# Nanobody substitutions against a Spirurina globin-like protein

The target is a globin-like protein from Spirurina: MLACHALADMQDDPSTFKAYSREIIDRHLRMNIHLEPKWWNDFWQIFLEFLETKGPVDDATKKAWLELGKQFSDECLAHLKNLGQPH

The starting nanobody, numbered sequentially like the target, is: QVQLQESGGGLVQAGGSLRLSCAASGGTGFIAAMGWFRQAPGKEREFVAASWVRRDSRYYADSVRGRFTISRDNAKNTVYLEMNSLKPEDTAVYYCAALVFYEDDDGNPYMDYFWGQGTQVTVSS

Backbone model:
Amino acid sequence: MLACHALADMQDDPSTFKAYSREIIDRHLRMNIHLEPKWWNDFWQIFLEFLETKGPVDDATKKAWLELGKQFSDECLAHLKNLGQPH
Amino acid sequence: QVQLQESGGGLVQAGGSLRLSCAASGGTGFIAAMGWFRQAPGKEREFVAASWVRRDSRYYADSVRGRFTISRDNAKNTVYLEMNSLKPEDTAVYYCAALVFYEDDDGNPYMDYFWGQGTQVTVSS
């Protein structure tokens, strides 16, 4: 189970955000799942579509989630590079 | 809670073809993605293929790329795996998986993976 709001709560603690993001990637790699940044970009777009099923989501909120998603994707890319994995 | 039911497994000779189906039912979640994993005896469960329900993008493990095709029928909440040019190393229990988004009682968003019971695929030499 991933608490998506937990990533948002960690934005103000870069070292915790980095560690949590990298653990998510490590879990996927253990299952031989090599998810590209495009997968995570699609994930965040679809996540916003899910939120919109619950009611209108203003543009400022959408922007905040997409910026979090970019921050997460950047950490994932950095981690994959550090491990010598395809990215 | 989402329930997944696989079908279409069986015994087939090497070089043959097989089509797996997985229907999703029940649950109150938002199914974001559906896909397939497999587990051979004595091995860890490994990724095979996945597709976003709301996108055309499809993802495959290197070992099956070009031989397997994932497709879906969104009206039926069903995903398929068309397996061609089967090899003995494809022998495994194949599990359907769904990625589902939820909210808790406070409106906090979550996601989780749900798994079917599995269907046996055996590829003989």

Every structure and outcome here is a computational prediction, and none comes from an assay.

1. What does P109K do in the binder's CDR3 loop? The modelled interaction gets stronger, and this variant becomes the incumbent, the design on which the next is built. Lysine keeps proline's backbone hydrogen bond to target C4 and its contacts with F47 and L51, while trading H5 packing for F50. Nearby, binder E103 gains a salt bridge to target K54. Lysine's long hydrocarbon stem may suit this nonpolar patch better than the compact proline ring.

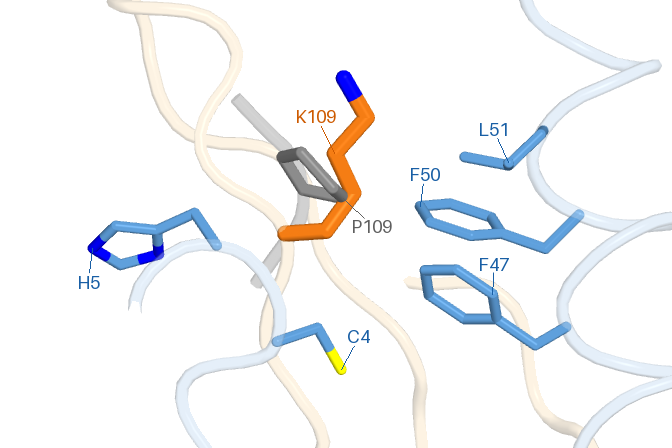
P109K is shown with the old side chain in gray, the new one in orange, and target C4, H5, F47, F50 and L51 in blue. Each close-up shows one of several predicted models, with close polar atoms joined by dashes; the text follows the consensus of the predictions, so the two can differ.

2. How does F30R fare in CDR1? It is predicted to diminish binding sharply, so F30 stays. Phenylalanine lies against I46, F50 and T53 on a target helix, whereas arginine loses I46. Binder W115 also parts from target I33. The likely problem is that a flexible, charged side chain covers this largely hydrophobic surface poorly.

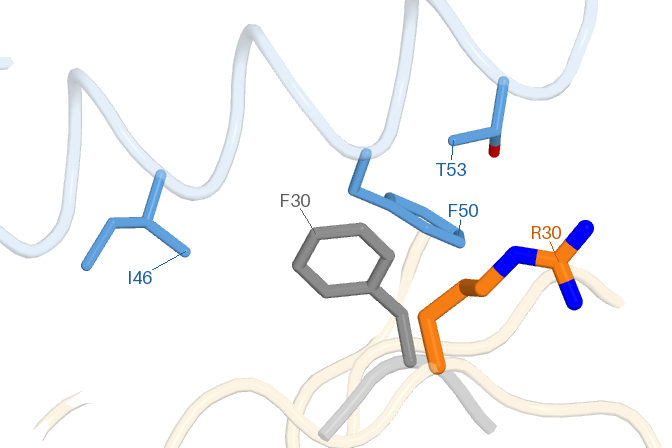
F30R is shown beside target I46, F50 and T53.

3. What happens with W52F+M111A, in CDR2 and CDR3? The pair is superior by the score, and both substitutions carry forward. F52 touches the same target residues as tryptophan: W39, D42, F43 and I46. A111 gives up packing against target L2 but retains the backbone bond to it and the contact with F43. Binder Y59 gains a hydrogen bond to the backbone of target K38, while binder R55 exchanges its salt bridge to target E49 for contact with Q45. Smaller side chains may let the loops settle more comfortably, though neither can be credited alone.

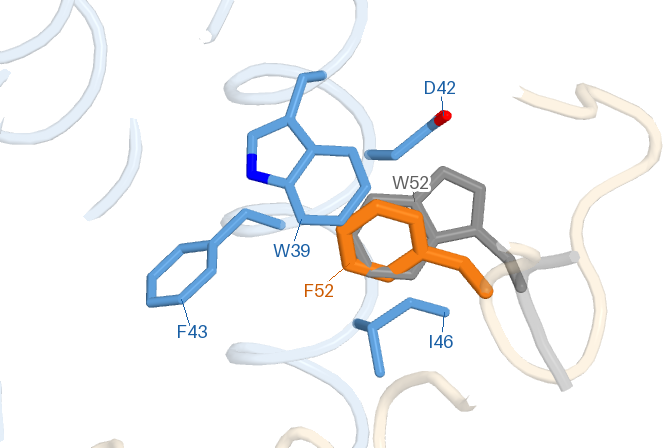
W52F appears among target W39, D42, F43 and I46.

4. Does Y102D+D106Y in CDR3 change the prediction? The score is about level, and the incumbent stands. Y102 only grazes target M1 and F50, aspartate there grazes just F50, and position 106 has no lasting contact in either form. Binder K109 gains a backbone bond to target H5 as binder Y110 loses target A3 and H5. Both substituted positions seem peripheral to the interface.

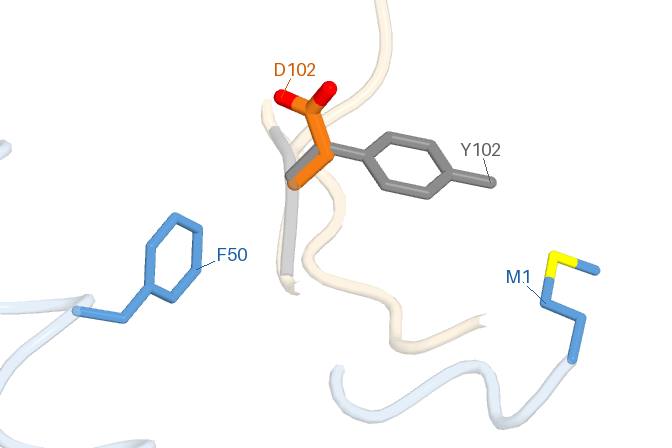
Y102D is drawn with target M1 and F50.

5. What about Y102D+K109Y? The modelled interaction is essentially unchanged, so neither substitution is adopted here. D102 again only skims target F50. Y109 covers target F47, F50 and L51 as lysine does, keeps the backbone bond to C4 and engages H5 more fully, while binder E103 and Y110 lose some packing. This suggests that position 109 can do without a positive charge.

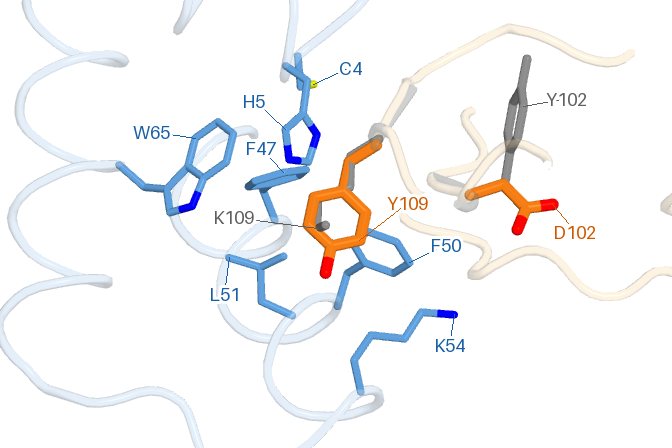
K109Y and Y102D are shown with target residues including C4, H5, F47, F50 and L51.

6. How does R58T+F101Y+Y102D compare? It is predicted to boost binding and becomes the incumbent. In CDR3, Y101 keeps phenylalanine's place among target F43, I46, F47 and F50 and adds a hydrogen bond to the F43 backbone. In CDR2, T58 brushes target K38, where arginine has no steady partner, and D102 remains marginal. A hydroxyl that adds a bond without sacrificing ring packing is an attractive explanation, but this variant does not isolate it.

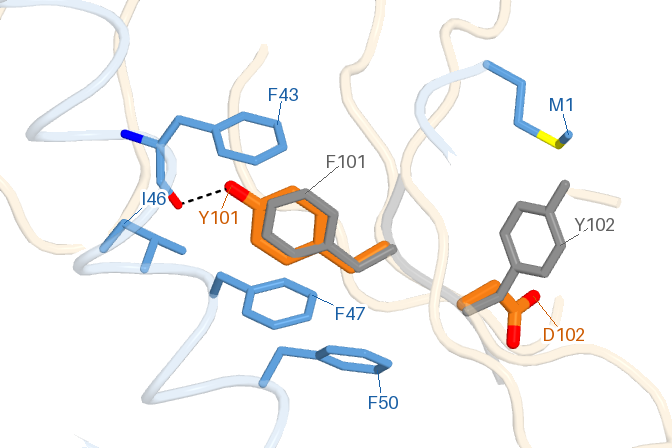
F101Y and Y102D appear with target M1, F43, I46, F47 and F50.

7. Where does F52W+K109N+D112P land? It is inferior to the incumbent by the score. W52 reaches the same target residues as F52, but binder R55 loses target D42's salt bridge and Q45, and binder Y59 loses its bond to the target K38 backbone. N109 preserves the backbone bonds yet packs only against target F47. P112 loses aspartate's hydrogen bond to target M1. New framework contacts with target M31 and I33 apparently do not make up for these losses.

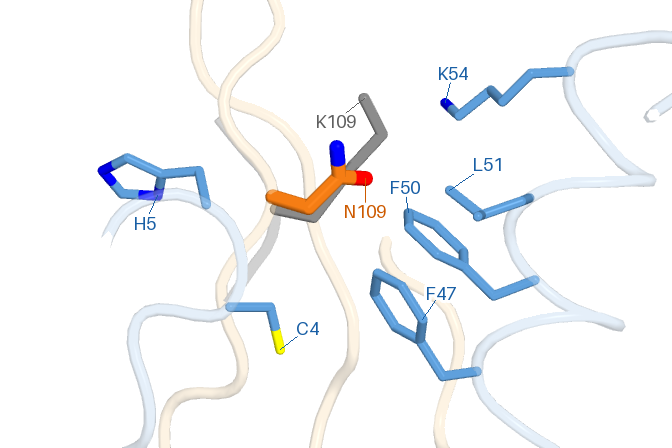
K109N is shown near target C4, H5, F47, F50, L51 and K54.

8. What comes of R54I+Y59G in CDR2? The modelled interaction gets much weaker. Y59 rests against target K38 and W39 and hydrogen-bonds to both, as well as to D42, whereas glycine scarcely reaches W39. I54 finds packing on target D42 and I46 but forfeits arginine's salt bridge to E49. Binder F52 also loses target D42 and F43, so the damage appears to spread along the loop.

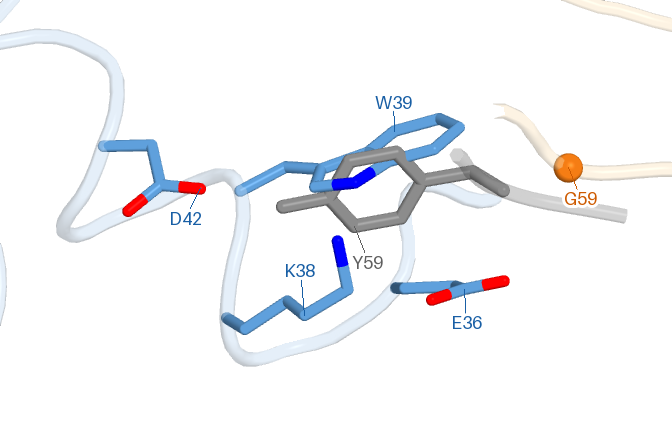
Y59G is drawn with target E36, K38, W39 and D42.

9. And R55L+Y59E+K109I? This variant is far inferior by the score. L55 stays against target D42 and I46 but loses Q45 and the salt bridge to D42. E59 forms a salt bridge with target K38 in place of tyrosine's hydrogen-bond network, and I109 loses target L51 and part of the backbone bonding to H5. Removing a positive charge and adding a negative one near acidic D42 may be costly, although the three effects cannot be separated.

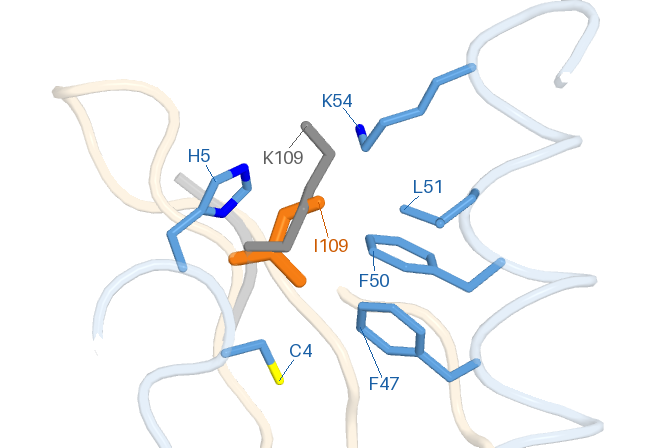
K109I appears beside target C4, H5, F47, F50, L51 and K54.

10. What follows when Y101F+Y113F removes two hydroxyls from CDR3? The change is predicted to diminish binding. F101 retains the ring's hydrophobic contacts but cannot hydrogen-bond to the backbone of target F43. F113 loses tyrosine's hydrogen bond to target H28 along with its packing on H28 and M31. Since the rings are otherwise identical, at least one hydroxyl seems to matter.

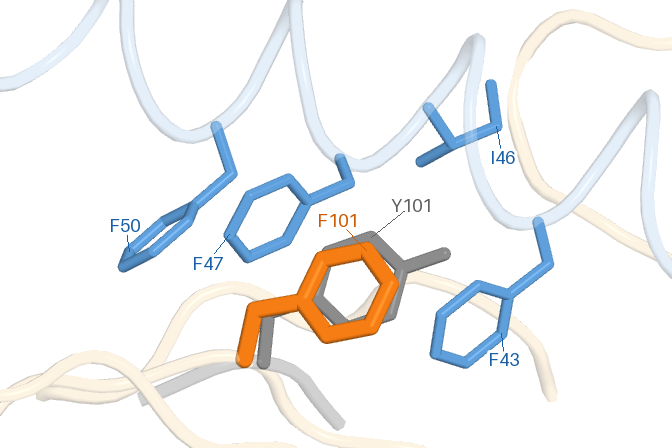
Y101F is shown among target F43, I46, F47 and F50.

11. How does the target receive F30M+E103V? The modelled interaction weakens. In the incumbent, F30 spans target I46, E49, F50 and T53, but methionine holds only F50. In CDR3, V103 also touches target F50, while giving up glutamate's packing and salt bridge with K54. Poorer coverage of the helix, the missing charge pair, or both could be responsible.

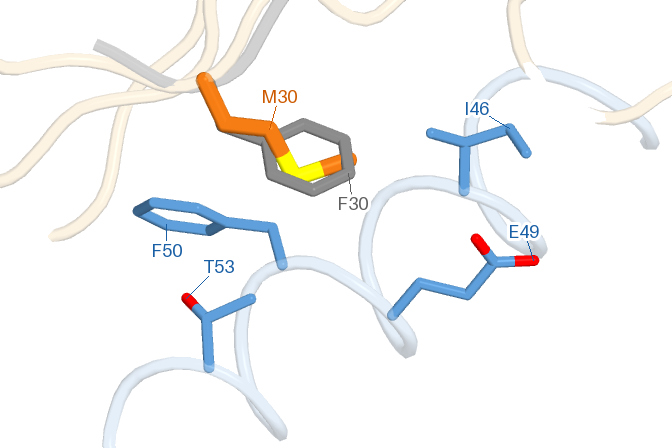
F30M is drawn against target I46, E49, F50 and T53.

12. What is the effect of R54G+K109F? By the score, it is inferior to the incumbent. G54 has no steady contact, so the salt bridge to target E49 disappears. F109 keeps all of lysine's contacts and adds target K54. The contacts therefore point toward position 54, where glycine might also loosen CDR2, but a cost from phenylalanine cannot be excluded.

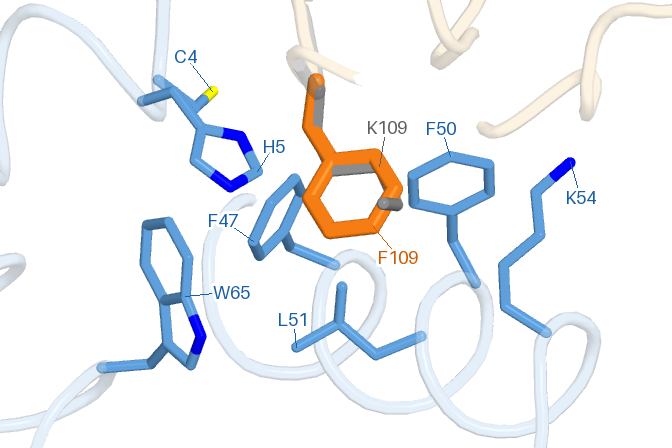
K109F is shown with target residues including H5, F47, F50, L51 and K54.

13. Does R55K+D112A shift the balance? It is predicted to diminish binding. R55 lies along target D42, Q45 and I46 and forms a salt bridge with D42, while lysine makes no lasting contact despite its equal charge. A112 still touches target M1 but loses the hydrogen bond to its backbone. Arginine's broad, flat guanidinium group may offer a fit that lysine cannot, though the lost M1 bond could also contribute.

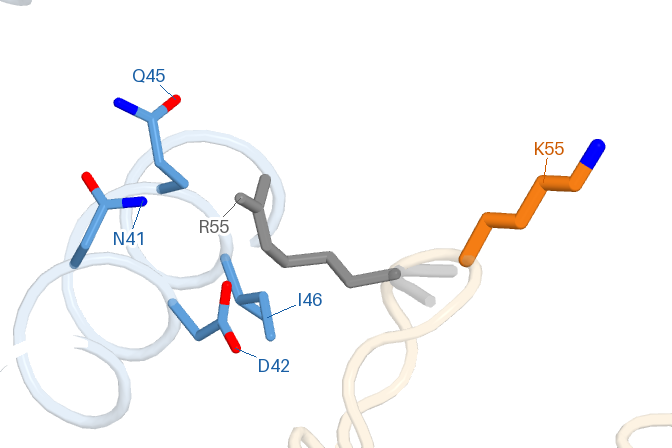
R55K appears with target N41, D42, Q45 and I46.

14. What does R54G+Y101F+K109P produce? The modelled interaction gets weaker. G54 drops the salt bridge to target E49, and F101 drops the hydrogen bond to target F43. P109 keeps backbone bonds to target C4 and H5 and touches W65, but leaves F50, and binder E103 loses its salt bridge to target K54. Two of these substitutions restore starting residues, and the result is consistent with the earlier gains without showing which loss matters most.

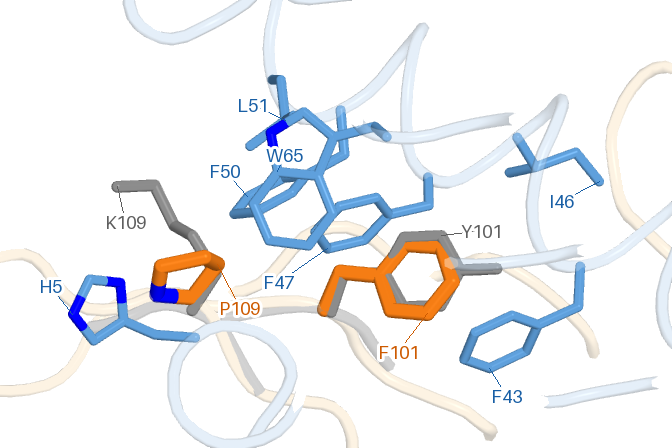
K109P and Y101F are drawn with target H5, F43, I46, F47, F50, L51 and W65.

15. How does F52L perform on its own? It comes out inferior by the score. Leucine retains target W39 and D42 but no longer reaches F43 or I46. Binder R55 switches its salt bridge from target D42 to E49 and leaves Q45, while binder Y59 loses its bond to the target K38 backbone. Hydrophobicity alone seems insufficient here: phenylalanine may offer the reach that leucine lacks without the bulk of tryptophan.

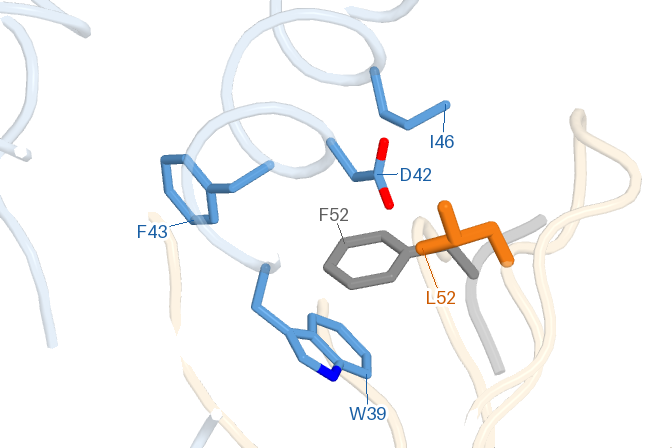
F52L is shown among target W39, D42, F43 and I46.

16. What about Y113G alone? This substitution is predicted to diminish binding. Glycine loses the hydrogen bond to target H28 and the packing on H28 and M31, and binder Y59 loses its bond to the target W39 backbone. The binder's framework residues F37 and F47 pick up contacts with target M31 and I33, apparently too little to compensate. As a single substitution, this is the clearest evidence that the Y113 side chain contributes.

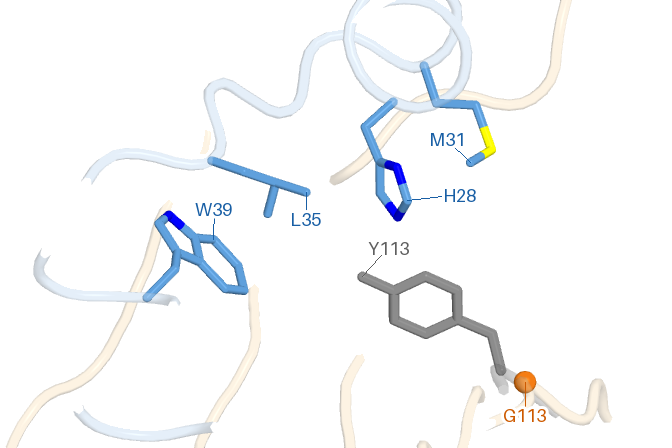
Y113G appears beside target H28, M31, L35 and W39.

17. Where does F30W+E103Y+Y113L stand? The modelled interaction becomes far weaker. W30 keeps target I46, F50 and T53 but loses E49. Y103 lies against target F50 and K54 without glutamate's salt bridge, and L113 has none of tyrosine's hold on target H28 and M31. Binder R55 and K109 also shed some packing, while the framework gains contacts with target M31 and I33. Losses at several sites probably add up.

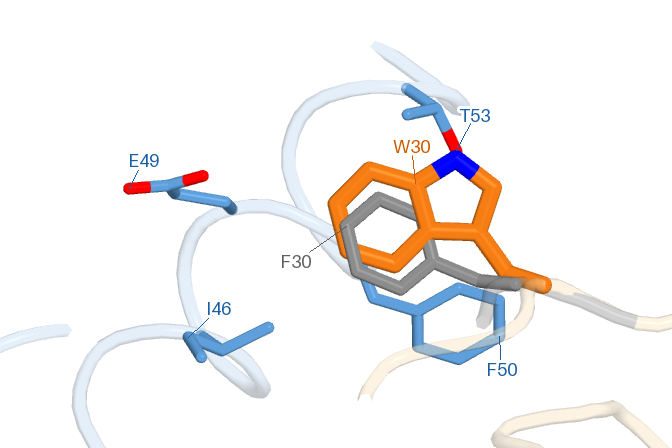
F30W is drawn with target I46, E49, F50 and T53.

The best design overall is variant 6, which carries P109K+W52F+M111A+R58T+F101Y+Y102D. It is far superior to the starting nanobody by the score, and its interface is predicted with confidence.

Its sequence is: QVQLQESGGGLVQAGGSLRLSCAASGGTGFIAAMGWFRQAPGKEREFVAASFVRRDSTYYADSVRGRFTISRDNAKNTVYLEMNSLKPEDTAVYYCAALVYDEDDDGNKYADYFWGQGTQVTVSS

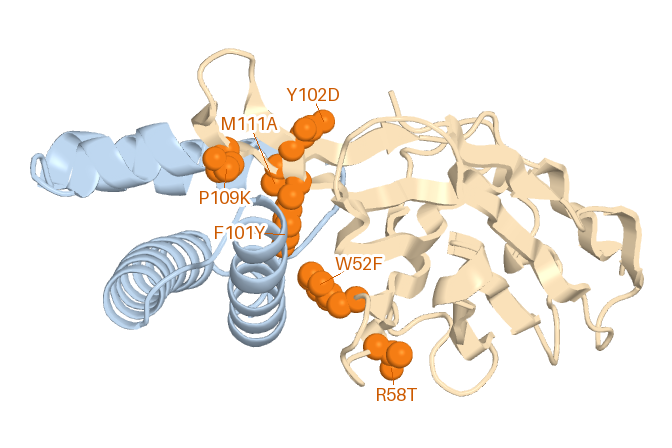
The final complex is shown with the target in pale blue, the binder in pale orange and the side chains that differ from the start as orange spheres.

What does this target want from a binder? The predictions favor aromatic rings over the helical surface formed by target W39, F43, I46, F47 and F50: phenylalanine at binder positions 30 and 52, and tyrosine at 101. At binder position 109 they favor backbone pairing with target C4 and H5, plus a side chain that spans target F47, F50 and L51, as lysine or tyrosine does. Alanine is enough at binder position 111, whose backbone pairs with target L2.

Around that core, the favored design has specific polar partners. Binder Y59 bonds to target K38, W39 and D42, binder Y113 to target H28, and binder D112 to target M1. Binder R54, R55 and E103 form salt bridges with target E49, D42 and K54, respectively.

The predictions argue most directly against arginine at binder position 30, leucine at 52 and glycine at 113. They also disfavor variants that replace Y59, strip the hydroxyls from Y101 and Y113 or replace the salt-bridging residues, although that evidence comes from combined substitutions.